An aspartate on an exposed strand, flanked by a lysine and an arginine, marks one end of this site on Bacteroides thetaiotaomicron small ribosomal subunit protein uS5. Hydrophobic side chains and a helix lie alongside. Facing them is a three-helix minibinder of 63 residues.

Target: MAGVNNRVKVTNDIELKDRLVAINRVTKVTKGGRTFSFSAIVVVGNEEGIIGWGLGKAGEVTAAIAKGVESAKKNLVKVPVLKGTVPHEQSAKFGGAEVFIKPASHGTGVVAGGAMRAVLESVGITDVLAKSKGSSNPHNLVKATIEALSEMRDARMIAQNRGISVEKVFRG

Starting binder: DDEEDVEMYKALVEALIKIKKEGKISKETLKNLLEIIEKKYEEVKGEKRVKKYAKMLEEFLKQ

Modelled complex:
Amino acid sequence: MAGVNNRVKVTNDIELKDRLVAINRVTKVTKGGRTFSFSAIVVVGNEEGIIGWGLGKAGEVTAAIAKGVESAKKNLVKVPVLKGTVPHEQSAKFGGAEVFIKPASHGTGVVAGGAMRAVLESVGITDVLAKSKGSSNPHNLVKATIEALSEMRDARMIAQNRGISVEKVFRG
Amino acid sequence: DDEEDVEMYKALVEALIKIKKEGKISKETLKNLLEIIEKKYEEVKGEKRVKKYAKMLEEFLKQ
Repeated sequence: MAGVNNRVKVTNDIELKDRLVAINRVTKVTKGGRTFSFSAIVVVGNEEGIIGWGLGKAGEVTAAIAKGVESAKKNLVKVPVLKGTVPHEQSAKFGGAEVFIKPASHGTGVVAGGAMRAVLESVGITDVLAKSKGSSNPHNLVKATIEALSEMRDARMIAQNRGISVEKVFRG
Repeated sequence: DDEEDVEMYKALVEALIKIKKEGKISKETLKNLLEIIEKKYEEVKGEKRVKKYAKMLEEFLKQ
């Protein structure tokens, strides 16, 4: 829902850097027996508030990574990053994973587990407190982290989106 | 099983070599792939076939 309003298209001016989060082996069962393929989870970002993720599957690891990168580039969103951190606390769930993200002061660093750290660093966050509970599946963690970031808003966005005065609400 | 783990390690090493030759993927992804290879090596380092691929990787990275 929030992600639809903040989607971004790749242009020549956007410099994206990819990070590989995980590689898994995938077994396929066919009439002739088992075959093996690979899946790759990739995040891309510009370190200035743009982030995307992708899943690539292929018979070779290199092809799976390449597919993941291309998928991530088609799945970009812009999220609020303020002075190297996030504007407020936020949580989100995806699958069995729940993530919690809190702003932090300059100098704190990115305090996060590996999958969450990849997302947070790719988007350009330098100071943040992040935790997860439930599933440790990198796919779920990446998606939950991006969802939490997408649900965040700065004060200017909130005022523009409402279009009504606070006084009218209270008068009822 | 041990055979599947050795084949995974081999596939990761071969992927790294191919990616470095082609140069289409970021240095950060190459670093991430190396980290994955190192973790997998720790899981499989007792297997004889793994030493061959580990040595191949070491020699390639010296270039």

Every structure here is a model, and every effect on binding is predicted from those models rather than measured. Mutations are always in the binder, and each variant is built on the running best.

## Positions 8, 32 and 36

Binder Met8, in helix 1, touches the target's Ile23, Asn24 and Phe38. In helix 2, Asn32 hydrogen-bonds to the backbone of target Leu20, while Ile36 rests on Leu20 and Ala22. Is the M8F, N32D, I36M variant predicted to bind more strongly than the start?

Yes, and it becomes the running best. Phe8 also reaches target Arg25, Asp32 adds a salt bridge to Arg19 as binder Glu28 loses its own, and Met36 extends to Val21 and Ile23. Broader packing may help, but no single mutation can take the credit.

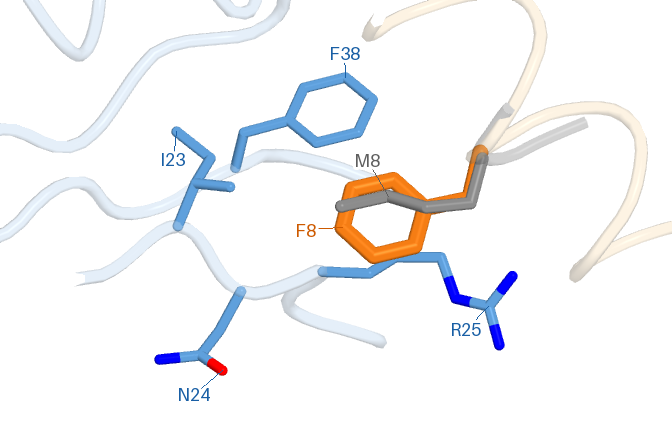
M8F beside target Ile23, Asn24, Arg25 and Phe38, with the old side chain gray, the new one orange and target residues blue. Dashes in these pictures mark polar contacts in a single prediction; the discussion ignores those that don't recur across predictions.

## Positions 5, 8 and 29

Binder Asp5 pairs with target Arg25, Phe8 covers the patch around Ile23, and Thr29 in helix 2 hydrogen-bonds to Asp18 and the strand's backbone. Is the D5Y, F8I, T29S variant a poorer predicted binder than the running best?

Yes, a poorer one. Ser29 keeps the hydrogen bonds, but Tyr5 finds no steady partner and Ile8 touches only Arg25. A loosened helix 1 is the likely cause, though the mutations are not separated.

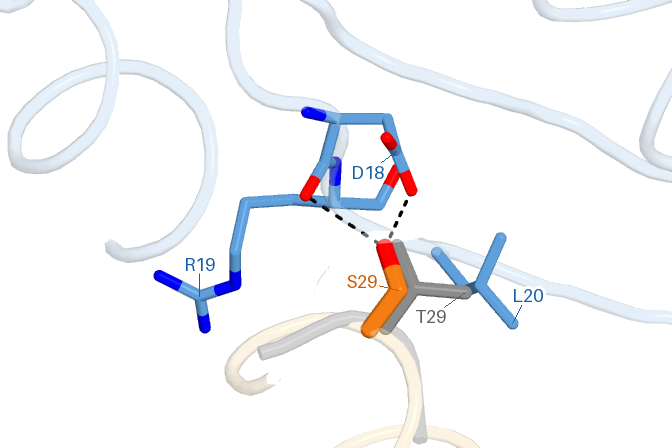
T29S with target Asp18, Arg19 and Leu20.

## Position 25

Ile25, in the binder's loop after helix 1, only grazes the target's Asp18, Ile65 and Val69. Would you expect I25L to help, hurt or do nothing?

It helps in the prediction, and we carry it forward. Leu25 settles against Asp18. Branching farther from the backbone perhaps lets leucine fit this turn more comfortably.

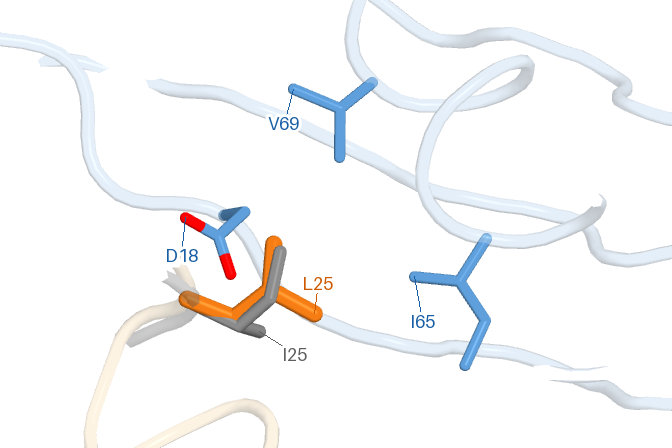
I25L with target Asp18, Ile65 and Val69.

## Position 32

Binder Asp32 forms a salt bridge with target Arg19, lies against Leu20 and hydrogen-bonds to its backbone. Can the D32N variant out-bind the running best in the model?

No, it ties, so Asp32 stays. Asparagine gives up the salt bridge but keeps both interactions with Leu20, suggesting that the charge is dispensable.

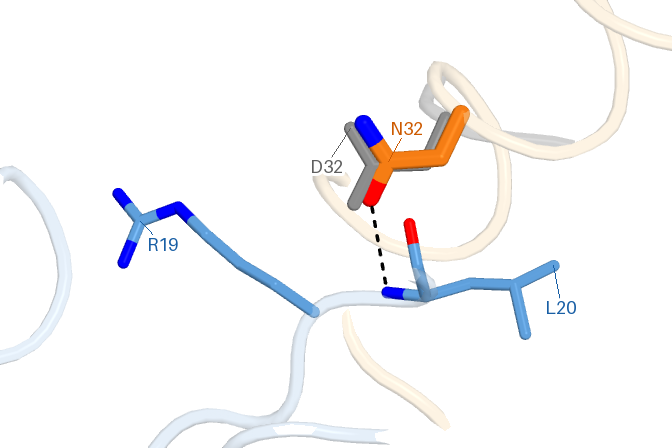
D32N with target Arg19 and Leu20.

## Position 28

Binder Glu28, early in helix 2, pairs with target Lys17 and leans on Arg19. If the E28Q variant were built, would we expect it to beat the running best?

Probably not; they come out even. Gln28 still leans on Arg19 but loses the salt bridge, which may be worth little so close to water.

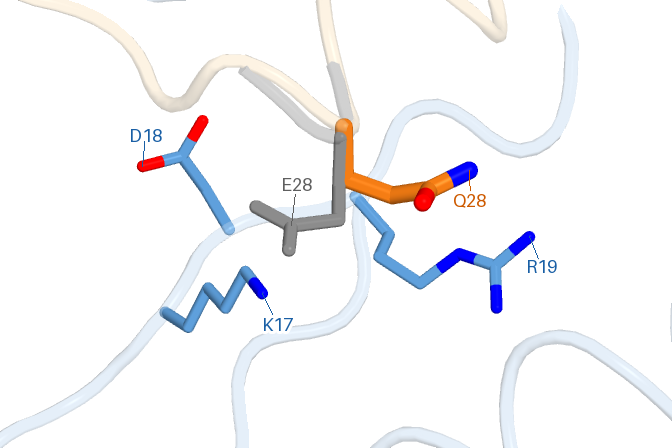
E28Q with target Lys17, Asp18 and Arg19.

## Position 9

Tyr9, in the binder's first helix, has no steady contact with the target. What does Y9L do to predicted recognition?

Recognition suffers. Leu9 makes no steady contact either, and binder Leu25 even gains one with target Ile65, so the contacts do not explain the loss. The tyrosine may support the binder's own fold.

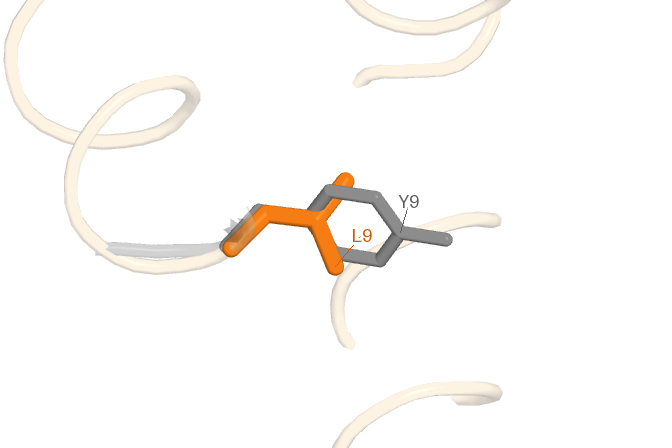
Y9L, with no target residue close enough to draw.

## Position 29

Binder Thr29 hydrogen-bonds to the side chain of target Asp18 and the backbone of Asp18 and Arg19. Is the T29H variant a stronger binder in the model?

No, it is far weaker. His29 still bonds to the Asp18 side chain, but its backbone bonds vanish, and binder Leu25 and Ser26 lose contacts with Asp18. The ring probably crowds a space suited to a small hydroxyl side chain.

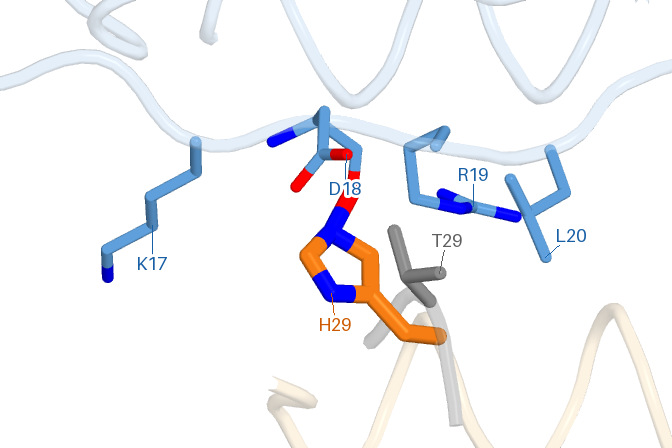
T29H with target Lys17, Asp18, Arg19 and Leu20.

## Position 26

Ser26, in the binder's loop, hydrogen-bonds to both the side chain and backbone of target Asp18. Is the S26K variant predicted to bind more poorly than the running best?

Yes, much more poorly. Lys26 gains a salt bridge to Asp18 and a bond to the target's Leu16 backbone, but the serine's bonds disappear, along with some from binder Thr29. Opposite charges apparently cannot replace this close-fitting network.

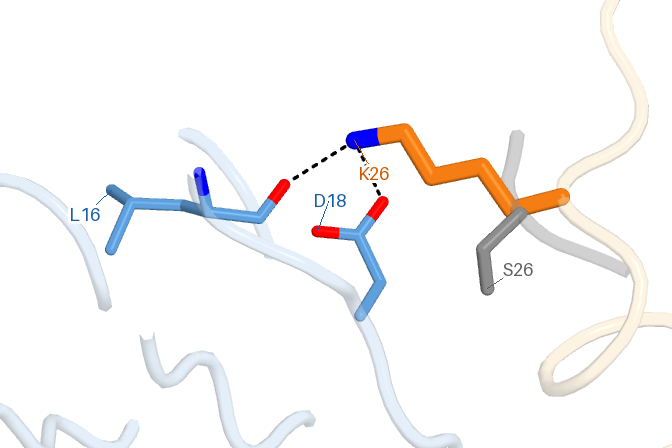
S26K with target Leu16 and Asp18.

## Position 11

Binder Ala11, in helix 1, sits against target Phe38. How would you rate A11L: helpful, harmful or neutral?

The prediction is neutral. Leu11 touches the same ring, while binder Glu4 loses its salt bridge to target Arg25. There seems to be room here, but little reward for filling it.

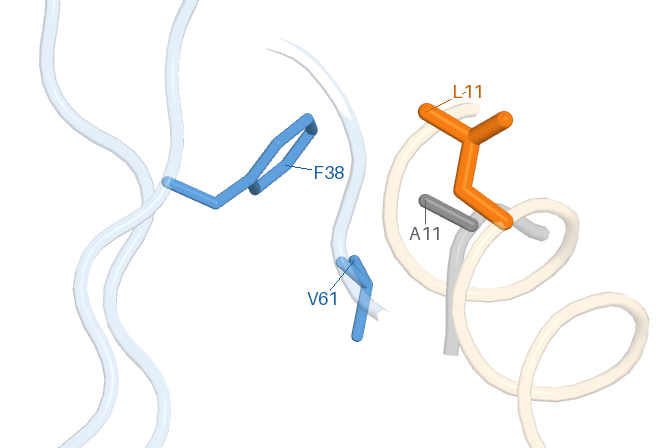
A11L with target Phe38 and Val61.

## Position 12

One step along the helix, binder Leu12 rests on target Ile23. Can the L12F variant out-bind the running best?

No, it is predicted to fall short. Phe12 keeps that contact, but binder Phe8 loses Ile23 and Asp5 loses its salt bridge to target Arg25. The larger ring likely nudges its neighbours out of place.

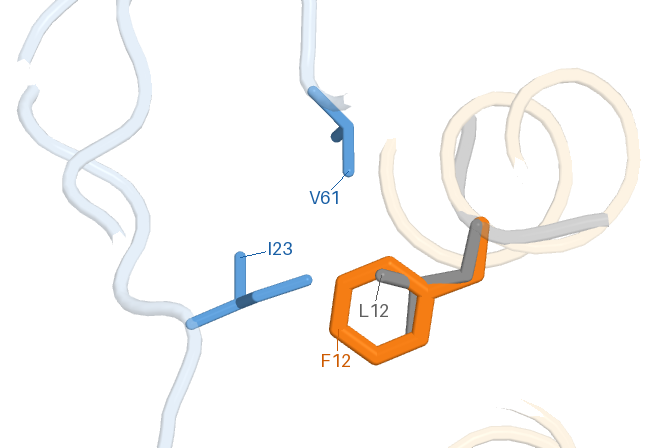
L12F with target Ile23 and Val61.

## Position 32 again

Recall that binder Asp32 engages both Arg19 and Leu20 of the target. Assuming the D32H variant were built, would it beat the running best?

Probably not; the model has it falling short. His32 keeps the backbone hydrogen bond but leaves Arg19 and no longer nestles against Leu20. It touches target Val21 instead, which binder Met36 loses. Since asparagine manages without a charge, the ring's shape is the likelier problem.

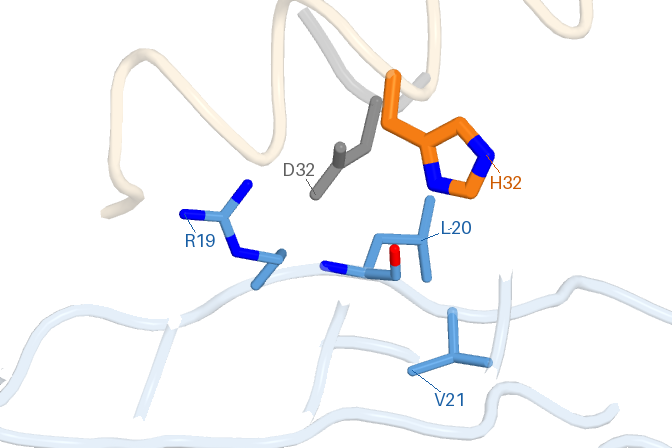
D32H with target Arg19, Leu20 and Val21.

## Positions 11, 28 and 62

Binder Ala11 touches target Phe38, Glu28 engages Lys17 and Arg19, and Lys62 in helix 3 has no steady target partner. How do A11N, E28Q and K62A together affect recognition?

Predicted recognition is essentially unchanged. Asn11 stays on Phe38, Gln28 keeps only Arg19, and Ala62 makes no steady contact. All three positions appear forgiving.

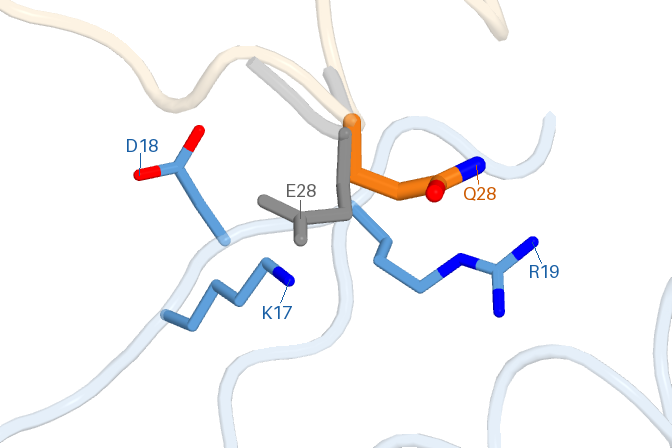
E28Q with target Lys17, Asp18 and Arg19.

## Position 11 alone

Take just binder Ala11, beside target Phe38. Is the A11N variant a stronger predicted binder?

No, it does about as well. Asn11 preserves the contact. With alanine, leucine and asparagine all equivalent, this is probably an open edge of the interface.

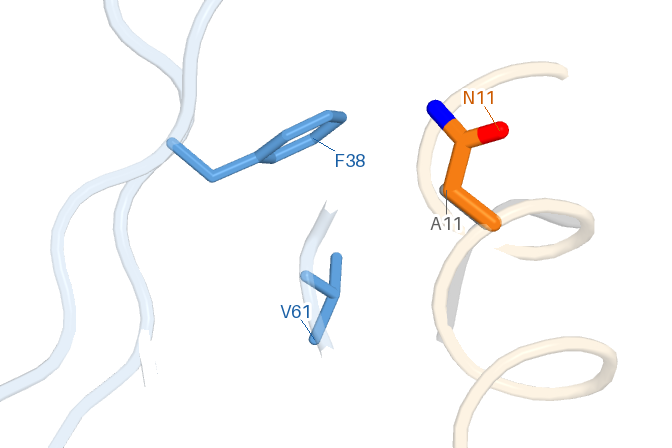
A11N with target Phe38 and Val61.

## Position 4

Binder Glu4, near the start of helix 1, forms salt bridges with target Arg25 and Arg34, touches Phe36 and hydrogen-bonds to Arg25 through its own backbone. Is the E4T variant a poorer binder in the model?

No, an equivalent one. Thr4 keeps the backbone bond and Phe36, and its hydroxyl bonds to Arg25. Binder Asp1 picks up Arg34, which may offset the lost charge.

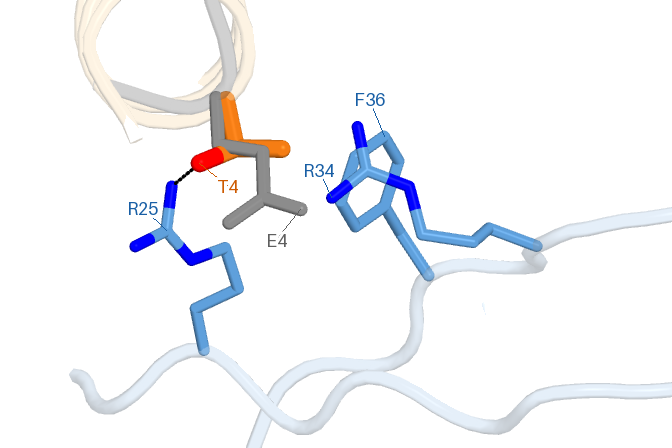
E4T with target Arg25, Arg34 and Phe36.

## A glutamate at 32

Binder Asp32 reaches target Arg19 while bonding to the backbone of Leu20. Does D32E help, hurt or change nothing?

It is predicted to be neutral. Glu32 keeps the salt bridge and still lies against Leu20, while binder Thr29 takes over the backbone bond. A flexible side chain seems able to adapt where histidine's ring cannot.

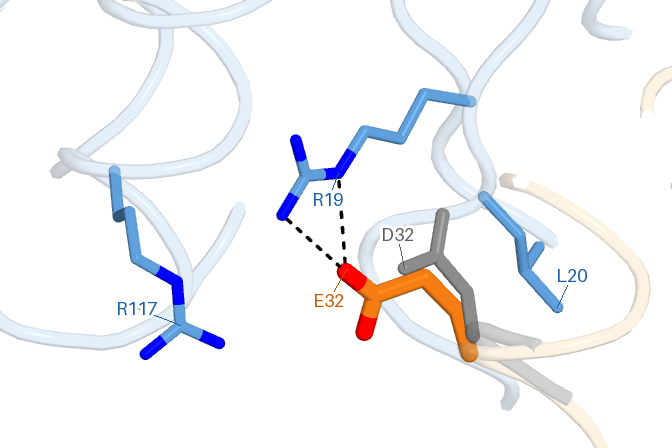
D32E with target Arg19, Leu20 and Arg117.

## Position 19

Binder Ile19, late in helix 1, meets Thr62 on the target's helix. Can the I19V variant out-bind the running best?

No, the prediction is a tie. Val19 still meets Thr62, and binder Leu25 gains target Ile65. The missing carbon apparently matters little.

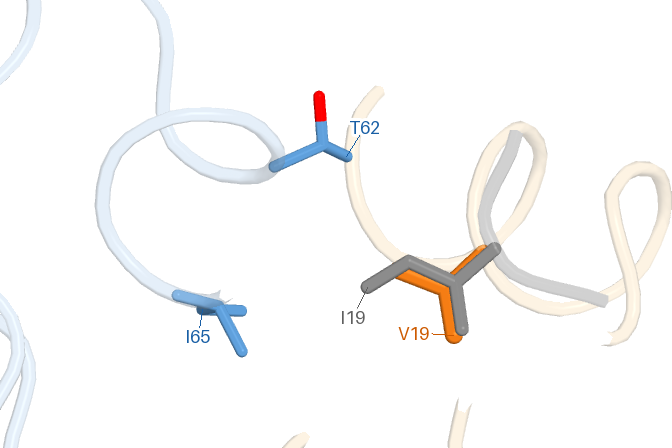
I19V with target Thr62 and Ile65.

## Positions 11, 17 and 28

Binder Ala11 borders target Phe38 and Glu28 pairs with Lys17, while the binder's Ile17, in helix 1, has no steady target contact. Would a variant with A11N, I17V and E28Q be expected to beat the running best?

Probably not; they are level. Asn11 keeps Phe38, Gln28 keeps Arg19 without the salt bridge, and Val17 stays off the interface. This fits the tolerance already seen at 11 and 28.

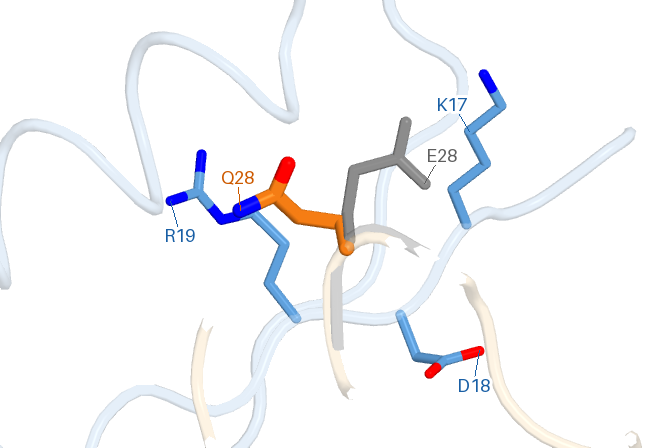
E28Q with target Lys17, Asp18 and Arg19.

## Positions 5, 11 and 60

Binder Asp5 pairs with target Arg25, Ala11 touches Phe38, and Phe60 in helix 3 has no steady target contact. What do D5E, A11N and F60Q do to recognition?

Predicted recognition suffers badly, and the model cannot place the binder reliably, so we have no contacts to read. A11N is harmless alone, which points to the other mutations. Losing Phe60 might weaken the binder's core, but D5E cannot be cleared.

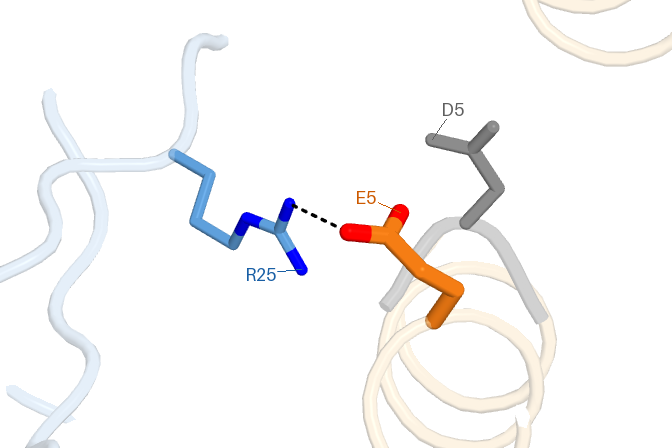
D5E with target Arg25.

## Position 36

Binder Met36 lies along the target's Leu20, Val21 and Ala22. Is the M36I variant predicted to be a stronger binder?

No, about the same, so Met36 stays. Ile36 drops Val21 but keeps the others. With the reversals at 32 and 36 each neutral, Phe8 becomes the likeliest source of the first gain, although it is never tested alone.

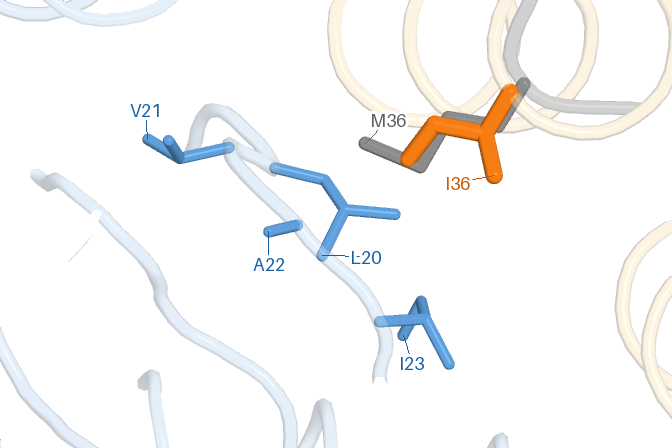
M36I with target Leu20, Val21, Ala22 and Ile23.

## What the target wants

The overall best carries M8F, I25L, N32D and I36M. It has a confidently modelled interface and is predicted to bind better than the start.

Final binder: DDEEDVEFYKALVEALIKIKKEGKLSKETLKDLLEMIEKKYEEVKGEKRVKKYAKMLEEFLKQ

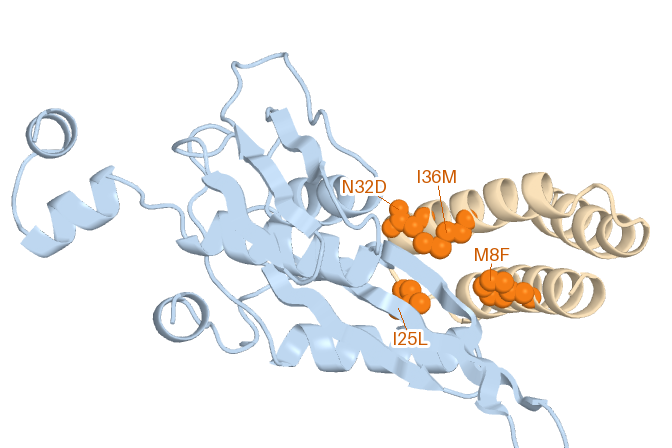
The final complex, with the target pale blue, the binder pale orange and side chains that differ from the start as orange spheres.

Around target Asp18, the predictions favor small hydroxyl side chains at binder positions 26 and 29, with leucine at 25. Along the target's strand, they favor aspartate, asparagine or glutamate at binder 32 and methionine or isoleucine at 36, both against Leu20. On the target's Ile23 and Phe38 patch, they favor binder Phe8, probably, with leucine at 12 beside it.

Salt bridges from binder positions 4, 28 and 32 each look dispensable, and position 11 accepts varied side chains. The predictions argue against lysine at 26 and rings at 12, 29 or 32. They also favor keeping binder Tyr9 and, less certainly, Asp5 and Phe60, even though the two aromatics make no steady contact with the target.